Mutational analysis of a minibinder against proteic killer suppression protein

Target, proteic killer suppression protein: MIISITHKGLRQFWENDDPSLLPTAYIEKIRRILYLLNHQSPLRELQLLRRYRLHRLTGNLEDYWSLHITPNYRIIFRIVDDDVHLVNFLDYHNKKSKL

Starting binder: GEEKLEEIVRKQDEKYMKKEFKKIAKKLSKKQKEALKKLAGTDKTLEDVAKALGLDEENPREQYEALGFGPDVDVAELKAFIEFLKSQ

Structure prediction before any mutation:
């Protein structure tokens, strides 16, 4: 279950259905991911969907996970006993349009 | 702060992606890898890259996914993979 969201755009989208601070092209995918994170067993659902590239972080980010929306967009969160905390949205933009 | 957290996560994501890119590279021939490297810095589409790889140009997204590229693969992910190949 989602307990807390640190990213303002994600929080207003989750709580008020206001997507205005999120990338328009990916709103439905973000909604699906948030719905899965709010599940009773979120890691089981996301791990079965290998397309999200779900992986655990290490070091100072123990119990954090990262999943892939696009090459430039990530959702990270901390999970303890199926409770999902500190959900954040990261944008690695600045990639050029050329190969 | 937030900027420091983003940098730490980005570095770990890069380490994870290098591991995944190694798996993809094992599925490609030496000729395919060299063809991709020649596309670096060019303005090519997913279809153009599929042609260089000898894949079906009409439905390349499914073939990219079968190779192990992520959902919604785009030019940015292919560029990152080409940069990985050049760094080997």
């Amino acid at each position: 279950m989602i307990i807390s969201i640190t990213h303002k755009g994600l929080r207003q989208f989750w709580e008020n259905d206001d997507p205005s601070l999120l990338p328009t092209a990916y709103i439905e995918k973000i909604r699906r991911i948030l719905y899965l994170l709010n599940h009773q067993s979120p890691l089981r659902e996301l791990q079965l969907l290998r397309r999200y590239r779900l992986h655990r972080l290490t070091g100072n980010l123990e119990d954090y996970w990262s999943l892939h929306i696009t090459p430039n967009y990530r959702i990270i969160f901390r999970i303890v006993d199926d409770d999902v905390h500190l959900v954040n949205f990261l944008d690695y933009h600045n990639k050029k349009s050329k190969l | 702060g937030e900027e420091k957290l983003e940098e730490i996560v980005r570095k770990q994501d890069e380490k994870y992606m290098k591991k995944e890119f190694k798996k993809i590279a094992k599925k490609l021939s030496k000729k395919q890898k060299e063809a991709l490297k020649k596309l670096a810095g060019t303005d090519k589409t997913l279809e153009d890259v599929a042609k260089a790889l000898g894949l079906d140009e009409e439905n390349p997204r499914e073939q990219y996914e079968a190779l192990g590229f992520g959902p919604d693969v785009d030019v940015a992910e292919l560029k990152a993979f080409i940069e990985f190949l050049k760094s080997q």

All structures and binding outcomes here are computed predictions, not measurements.

Design 1 introduced Lys44Arg and Asp74Ala into the starting binder, which served as the reference. These loop residues had rested against target Leu99 and grazed target Pro71, respectively. The pair was predicted to be neutral. Arg44, similarly long and positive, kept the Leu99 contact, while Ala74 gave up only a marginal one.

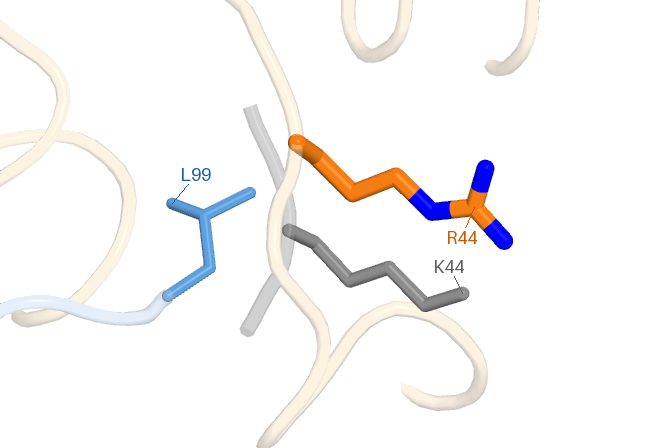
Lys44Arg beside target Leu99, with the old side chain gray, the new one orange and target residues blue. Each close-up shows one of several predicted models, with close polar atoms joined by dashes; the text follows the consensus of the predictions, so the two can differ.

Design 2 combined Asp13Lys with Gly68Ser. Asp13, in helix 1, had hydrogen-bonded to target His55, Ser66 and Tyr92 and formed a salt bridge with Arg74; the Gly68 backbone had bonded to target Arg53. The modelled interaction got weaker, and no reliable binding mode emerged. Placing a positive charge opposite Arg74 was a likely cause, although Ser68 may have contributed.

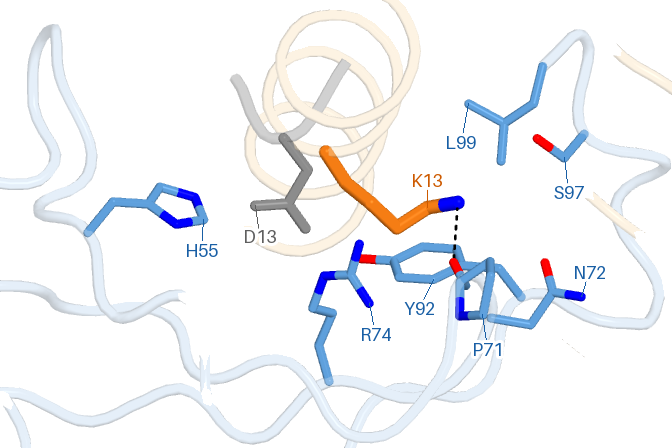
Asp13Lys with target His55, Arg74 and Tyr92.

Design 3 carried Gln12Leu and Ala40Leu. Gln12 had lain against target Leu57 and bonded to the Thr58 backbone, while Ala40 had brushed target Leu99. Predicted binding was essentially unchanged. Leu12 lost the hydrogen bond but contacted Leu57, Thr58 and Leu61, possibly an even trade of polar for nonpolar contact. Leu40 remained peripheral.

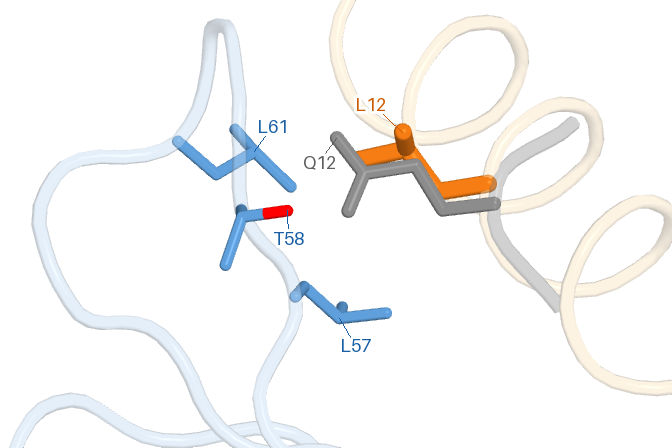
Gln12Leu with target Leu57, Thr58 and Leu61.

Leu39Asn and Lys44Tyr, in design 4, replaced residues that had touched target Leu99, the former only faintly. The effect was computed to be neutral. Neither new side chain held a steady contact, suggesting that this terminal leucine offered little anchorage.

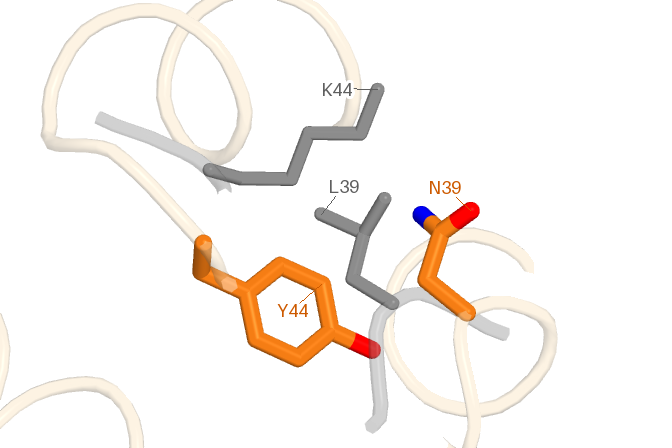
Lys44Tyr and Leu39Asn, with the old binder superimposed on the new pose and no target residue near enough to draw.

Design 5 made three loop mutations, Glu2Tyr, Gly41Pro and Pro71Leu. Glu2 had skimmed target Asn88, Gly41 had shared a backbone hydrogen bond with target Leu99, and binder Pro71 had leaned on target Arg51. Affinity was expected to stay about the same. Tyr2 reached target Phe89 and Leu90, while Leu71 contacted Arg51 and Tyr52 and made backbone bonds to Lys29 and Arg51. Pro41 lost contact, so gains and losses may have cancelled.

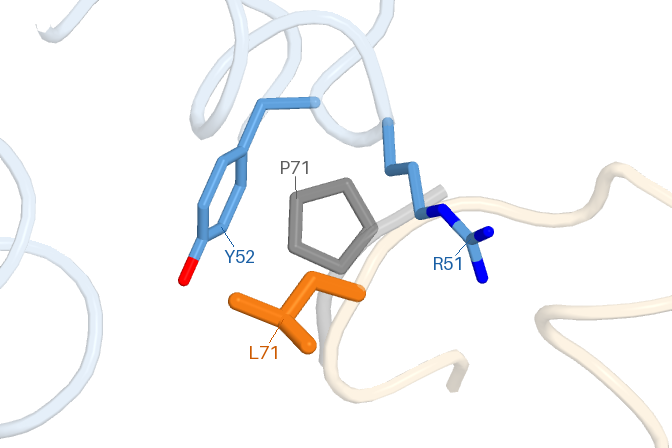
Pro71Leu with target Arg51 and Tyr52, the old binder overlaid on the new pose.

Design 6 revisited three sites with Leu39Trp, Gly41Ser and Pro71Val, where the original residues had met target Leu99 (positions 39 and 41) and Arg51 (position 71). This set was predicted to be neutral. Val71 preserved the Arg51 contact, whereas Trp39 and Ser41 had no lasting partner, again implying that Leu99 was dispensable.

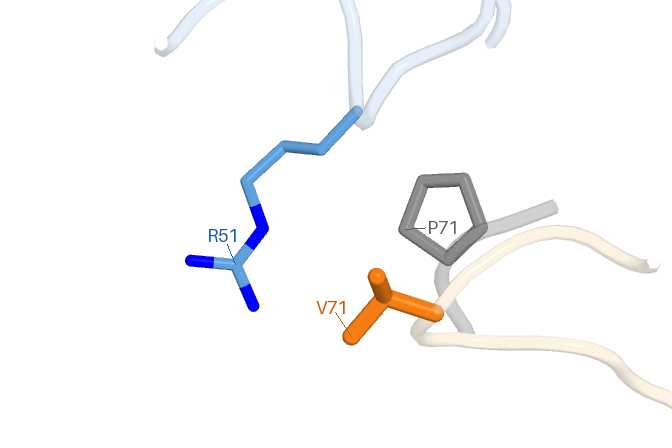
Pro71Val beside target Arg51, the old binder overlaid on the new pose.

Design 7 comprised Glu6Asp, Asp13Tyr and Glu77Lys. Glu6 had lightly touched target Asp91 and Tyr92, Asp13 had occupied the polar site at Arg74, and Glu77 had paired with target Arg53 and contacted Pro71. The combination was computed to be unfavorable, and the binder could not be placed with confidence. Removing acidic partners of both arginines was a plausible cause, but no mutation was isolated.

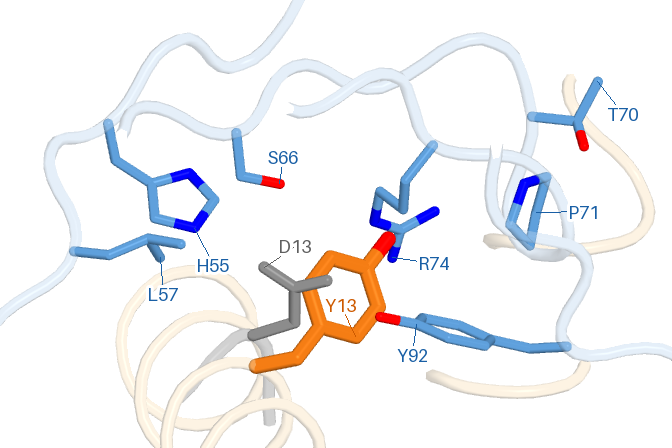
Asp13Tyr with target His55, Ser66, Arg74 and Tyr92, the variant overlaid on the earlier design's pose.

In design 8, Val49Ala in helix 3 accompanied Asp74Ser. The old residues had only grazed target Leu99 and Pro71, respectively. The mutations were expected to reduce affinity, and the pose became uncertain. Such faint contacts did not explain the result. Since position 74 had tolerated alanine, an effect of Val49Ala on the binder's fold was one possibility.

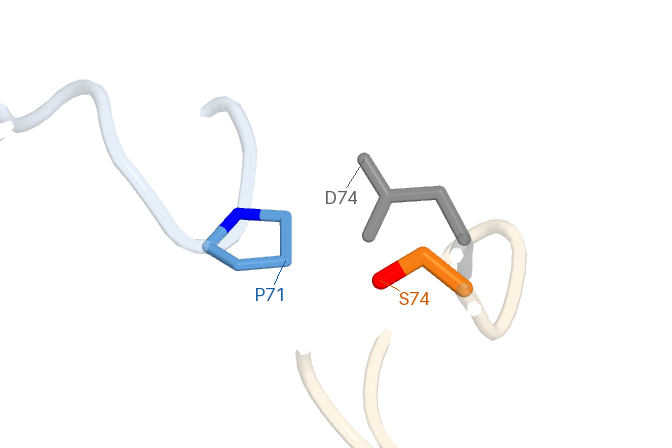
Asp74Ser near target Pro71.

Design 9 introduced Arg10Tyr, Met17Glu and Ala80Glu. Arg10 had rested on target Tyr92 and bonded to it through its own backbone, Met17 had lain against target Arg53, and Ala80, in helix 5, had no steady partner. Together they were predicted to boost binding, and this design became the reference. In a shifted pose, Tyr10 kept the Tyr92 interactions, Glu17 formed salt bridges with Arg53 and Arg74, and Glu80 paired with Arg53 and touched target Pro71. Binder Asp72 gained a salt bridge to Arg51, while Glu20 and Gly68 released Arg53. Better charge matching with the target's arginines probably helped, though credit could not be divided.

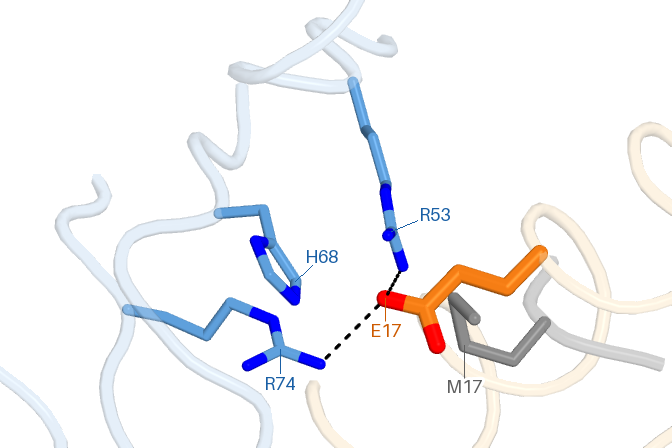
Met17Glu with target Arg53, His68 and Arg74.

Design 10 added Lys4Ser and Glu77Gly to that reference. Lys4 had made no steady contact, while Glu77 had formed a salt bridge with target Arg53. The modelled interaction got stronger, and both mutations were carried forward. Ser4 lay just within reach of target Lys95 and Lys96, and Gly77 only brushed Arg53. Glu77 may have become redundant beside Glu17 and Glu80, or removing Lys4 may have eased repulsion from the target's lysines.

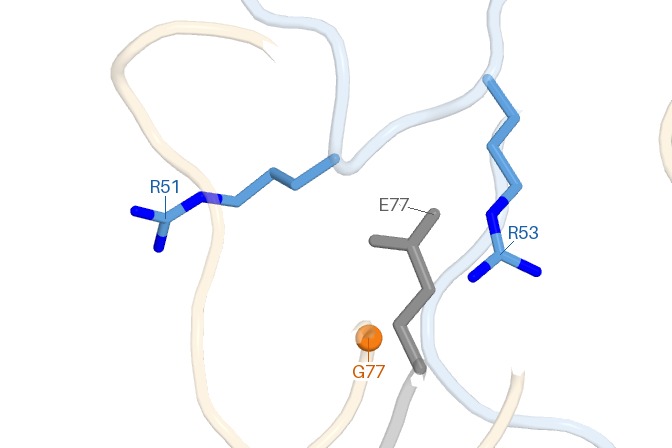
Glu77Gly with target Arg51 and Arg53.

Design 11 truncated two side chains with Tyr10Ala and Glu17Ala. Tyr10 had engaged target Tyr92, and Glu17 had bridged Arg53 and Arg74. The pair was predicted to be deleterious. Ala17 made no salt bridge, and Ala10 still touched Tyr92 but lost its backbone bond, with Glu6 gaining one instead. Binder Val9 also left target Leu57. The missing charge at position 17 was a likely factor, although the smaller residue 10 could also have mattered.

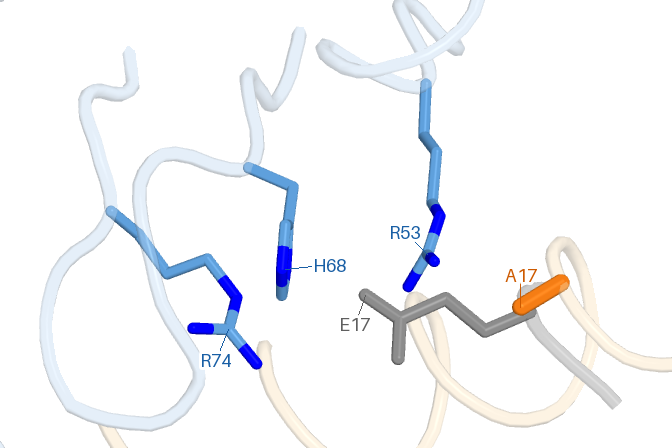
Glu17Ala with target Arg53, His68 and Arg74.

Design 12 altered helix 1 with Leu5Phe, Glu6Trp and Tyr10Met. Leu5 had contacted target Leu61, Ile76, Leu90, Ser97 and Leu99. Glu6 had lain along Tyr92 and Lys95 and hydrogen-bonded to Ser97, and Tyr10 had engaged Tyr92. These mutations were predicted to diminish binding sharply. Phe5 kept Leu61 and Ile76 and reached Tyr64 but lost the rest, Trp6 retained only Lys95, and Met10 preserved the Tyr92 interactions. The bulky rings at positions 5 and 6 may have fitted poorly.

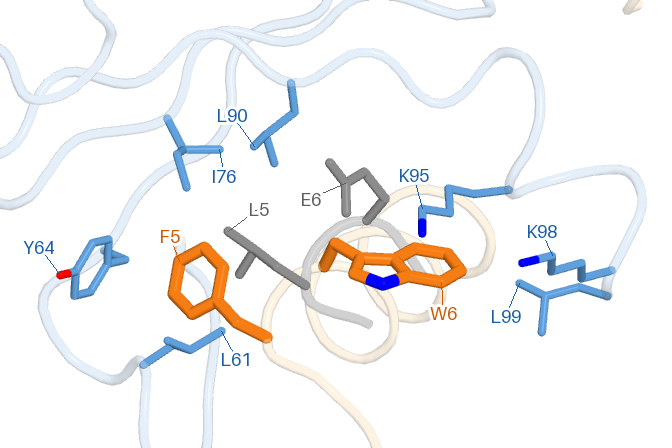
Glu6Trp and Leu5Phe with target Leu61, Tyr64, Ile76, Leu90 and Lys95.

Design 13 paired Glu6Trp with Asp72Asn. Glu6 had the contacts just described, while binder Asp72 had nestled against target Leu49 and Arg51, bonding to the Arg50 and Arg51 backbone and forming a salt bridge with Arg51. The modelled interaction became much weaker. Trp6 lay against target Asn72, Leu90, Asp91 and Tyr92, and binder Tyr10 lost Tyr92. Binder Asn72 bonded only to the target Leu48 backbone. Both displacement by the large ring and loss of the loop's charge could have contributed.

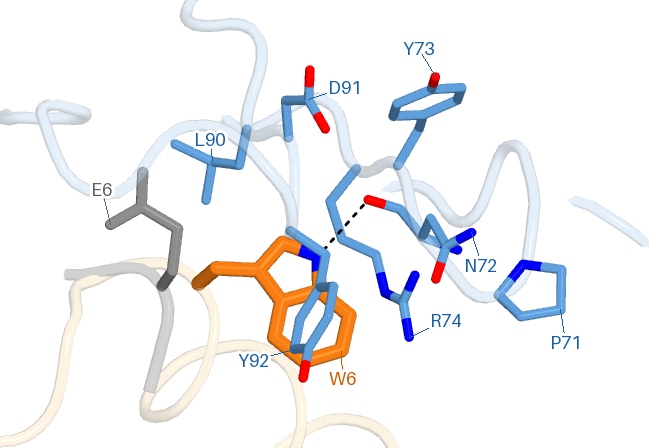
Glu6Trp with target Asn72, Leu90, Asp91 and Tyr92.

Design 14 combined Glu6Leu, at the site facing target Tyr92, Lys95 and Ser97, with Phe21Pro, at a residue that had just reached target Arg53. The result was computed to be strongly unfavorable, with no dependable pose. Leucine could not reproduce the glutamate's side-chain hydrogen bonding, and proline may have disrupted helix 1.

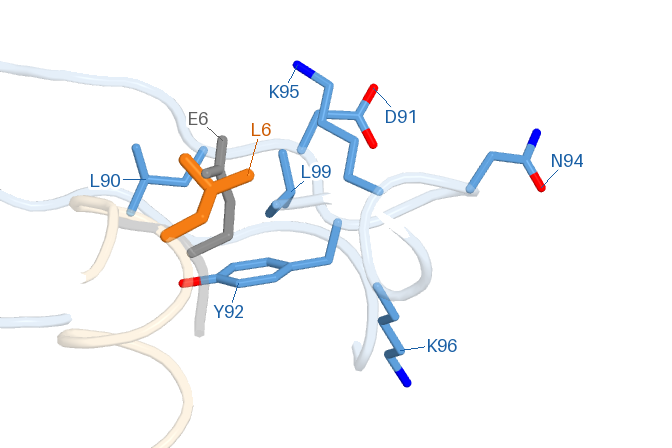
Glu6Leu with target Tyr92, Lys95 and Lys96.

Design 15 carried Ile8Ala and Ala66Leu. Ile8 had packed against target Leu61, whereas Ala66, in helix 4, had no steady target contact. The mutations were expected to enhance affinity, making this design the reference. Ala8 scarcely reached Leu61, Leu66 remained outside the interface, and the Glu6 backbone gained a hydrogen bond to target Tyr92. The contacts offered little explanation; helix 1 may have settled better, or Leu66 may have firmed up the binder's fold.

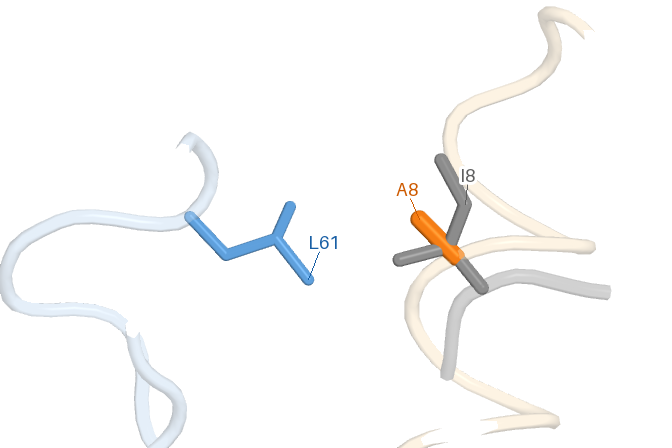
Ile8Ala beside target Leu61.

Design 16 introduced Lys44Met, Val49Ala and Gln63Glu, at positions that had no steady target contact in the reference. The set was predicted to be neutral. The new residues also stayed clear of the target, consistent with that outcome. Elsewhere, binder Tyr10 gained target Leu99 and Glu6 lost Lys95.

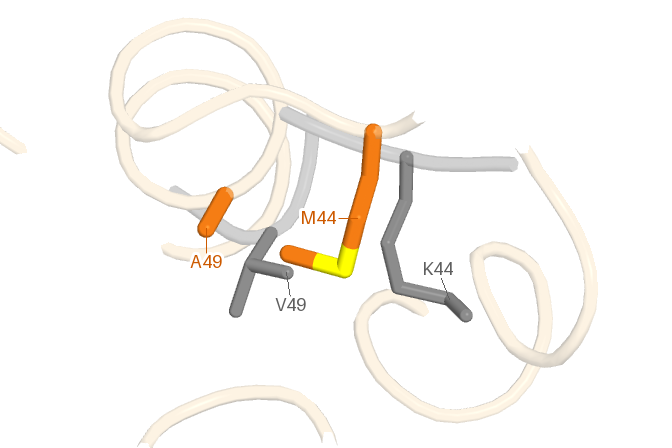
Lys44Met and Val49Ala, with no target residue near enough to draw.

Design 17 applied only Lys44Met and Gln63Glu, in a loop and helix 4, both off the interface. The modelled interaction was about as strong as that of the reference. Neither residue acquired a partner, as might be expected so far from the contact surface.

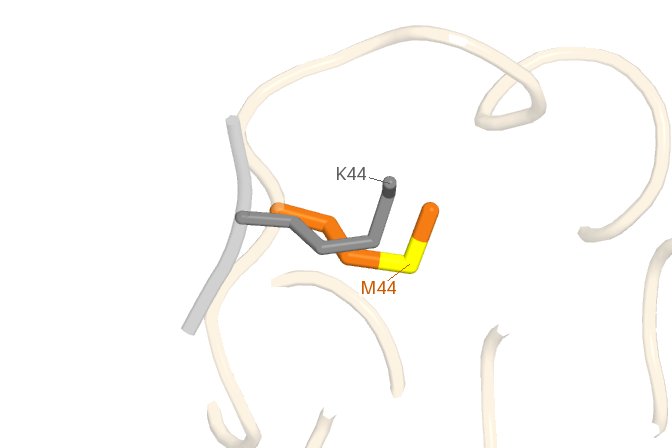
Lys44Met, with no target residue within drawing range.

Design 18 instead paired Lys44Met with Val49Ala, again at noncontacting positions. This combination was predicted to diminish binding. Neither new residue engaged the target, so contacts did not explain the loss. Val49Ala had also appeared in the unfavorable design 8 and may have loosened the fold, but it had been tolerated in design 16, which differed from this one only by Gln63Glu.

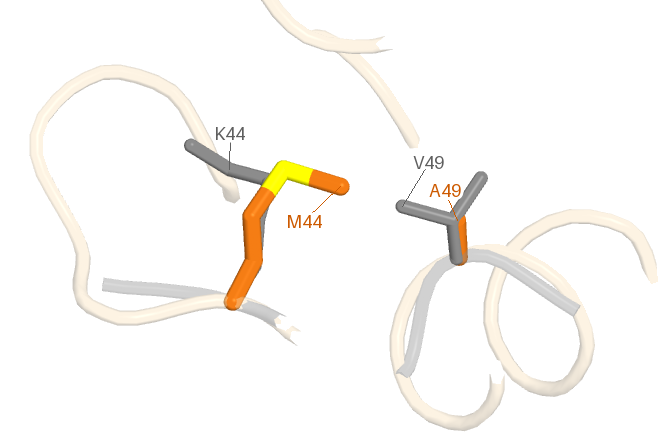
Lys44Met and Val49Ala, shown without target residues because none lay close enough.

Design 15 was the best overall, with a confidently modelled interface and far stronger predicted binding than the starting binder. It retained Lys4Ser, Ile8Ala, Arg10Tyr, Met17Glu, Ala66Leu, Glu77Gly and Ala80Glu.

Final binder: GEESLEEAVYKQDEKYEKKEFKKIAKKLSKKQKEALKKLAGTDKTLEDVAKALGLDEENPREQYELLGFGPDVDVAGLKEFIEFLKSQ

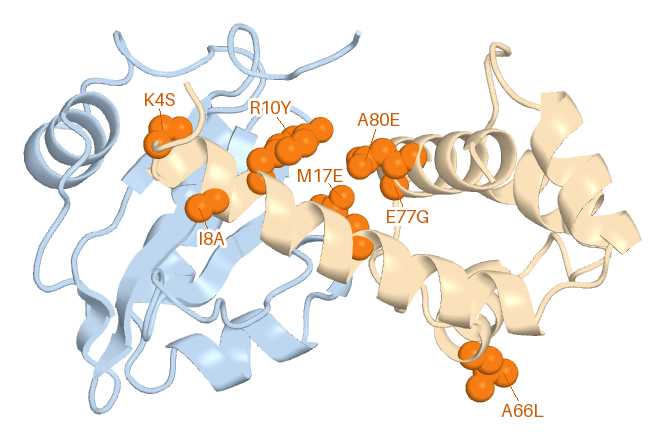
The whole final complex, with the target pale blue, the binder pale orange and side chains that differ from the start as orange spheres.

The predictions favored a binder whose first helix presented a nonpolar patch next to an acidic one. Aliphatic Leu5 and Val9 together covered target Leu57, Leu61, Ile76 and Leu90, while Glu6 and Tyr10 held target Tyr92. Position 12, facing target Leu57 and Thr58, accepted glutamine or leucine, and Tyr16 lay against target Arg53 and His55. Carboxylates suited the target's arginine-rich surface: binder Asp13 engaged His55, Ser66 and Arg74, Glu17 bridged Arg53 and Arg74, Glu80 engaged Arg53 and His68, and loop residues Asp72 and Asp74 paired with Arg51.

The predictions disfavored designs that removed the acid at position 13, 17 or 72, replaced Glu6, enlarged Leu5 or put proline in helix 1, although each such mutation came with others. Val49 appeared safer to keep. Not every contact was needed: small residues served at positions 8 and 77, and the early contacts with target Leu99 could be lost at little predicted cost.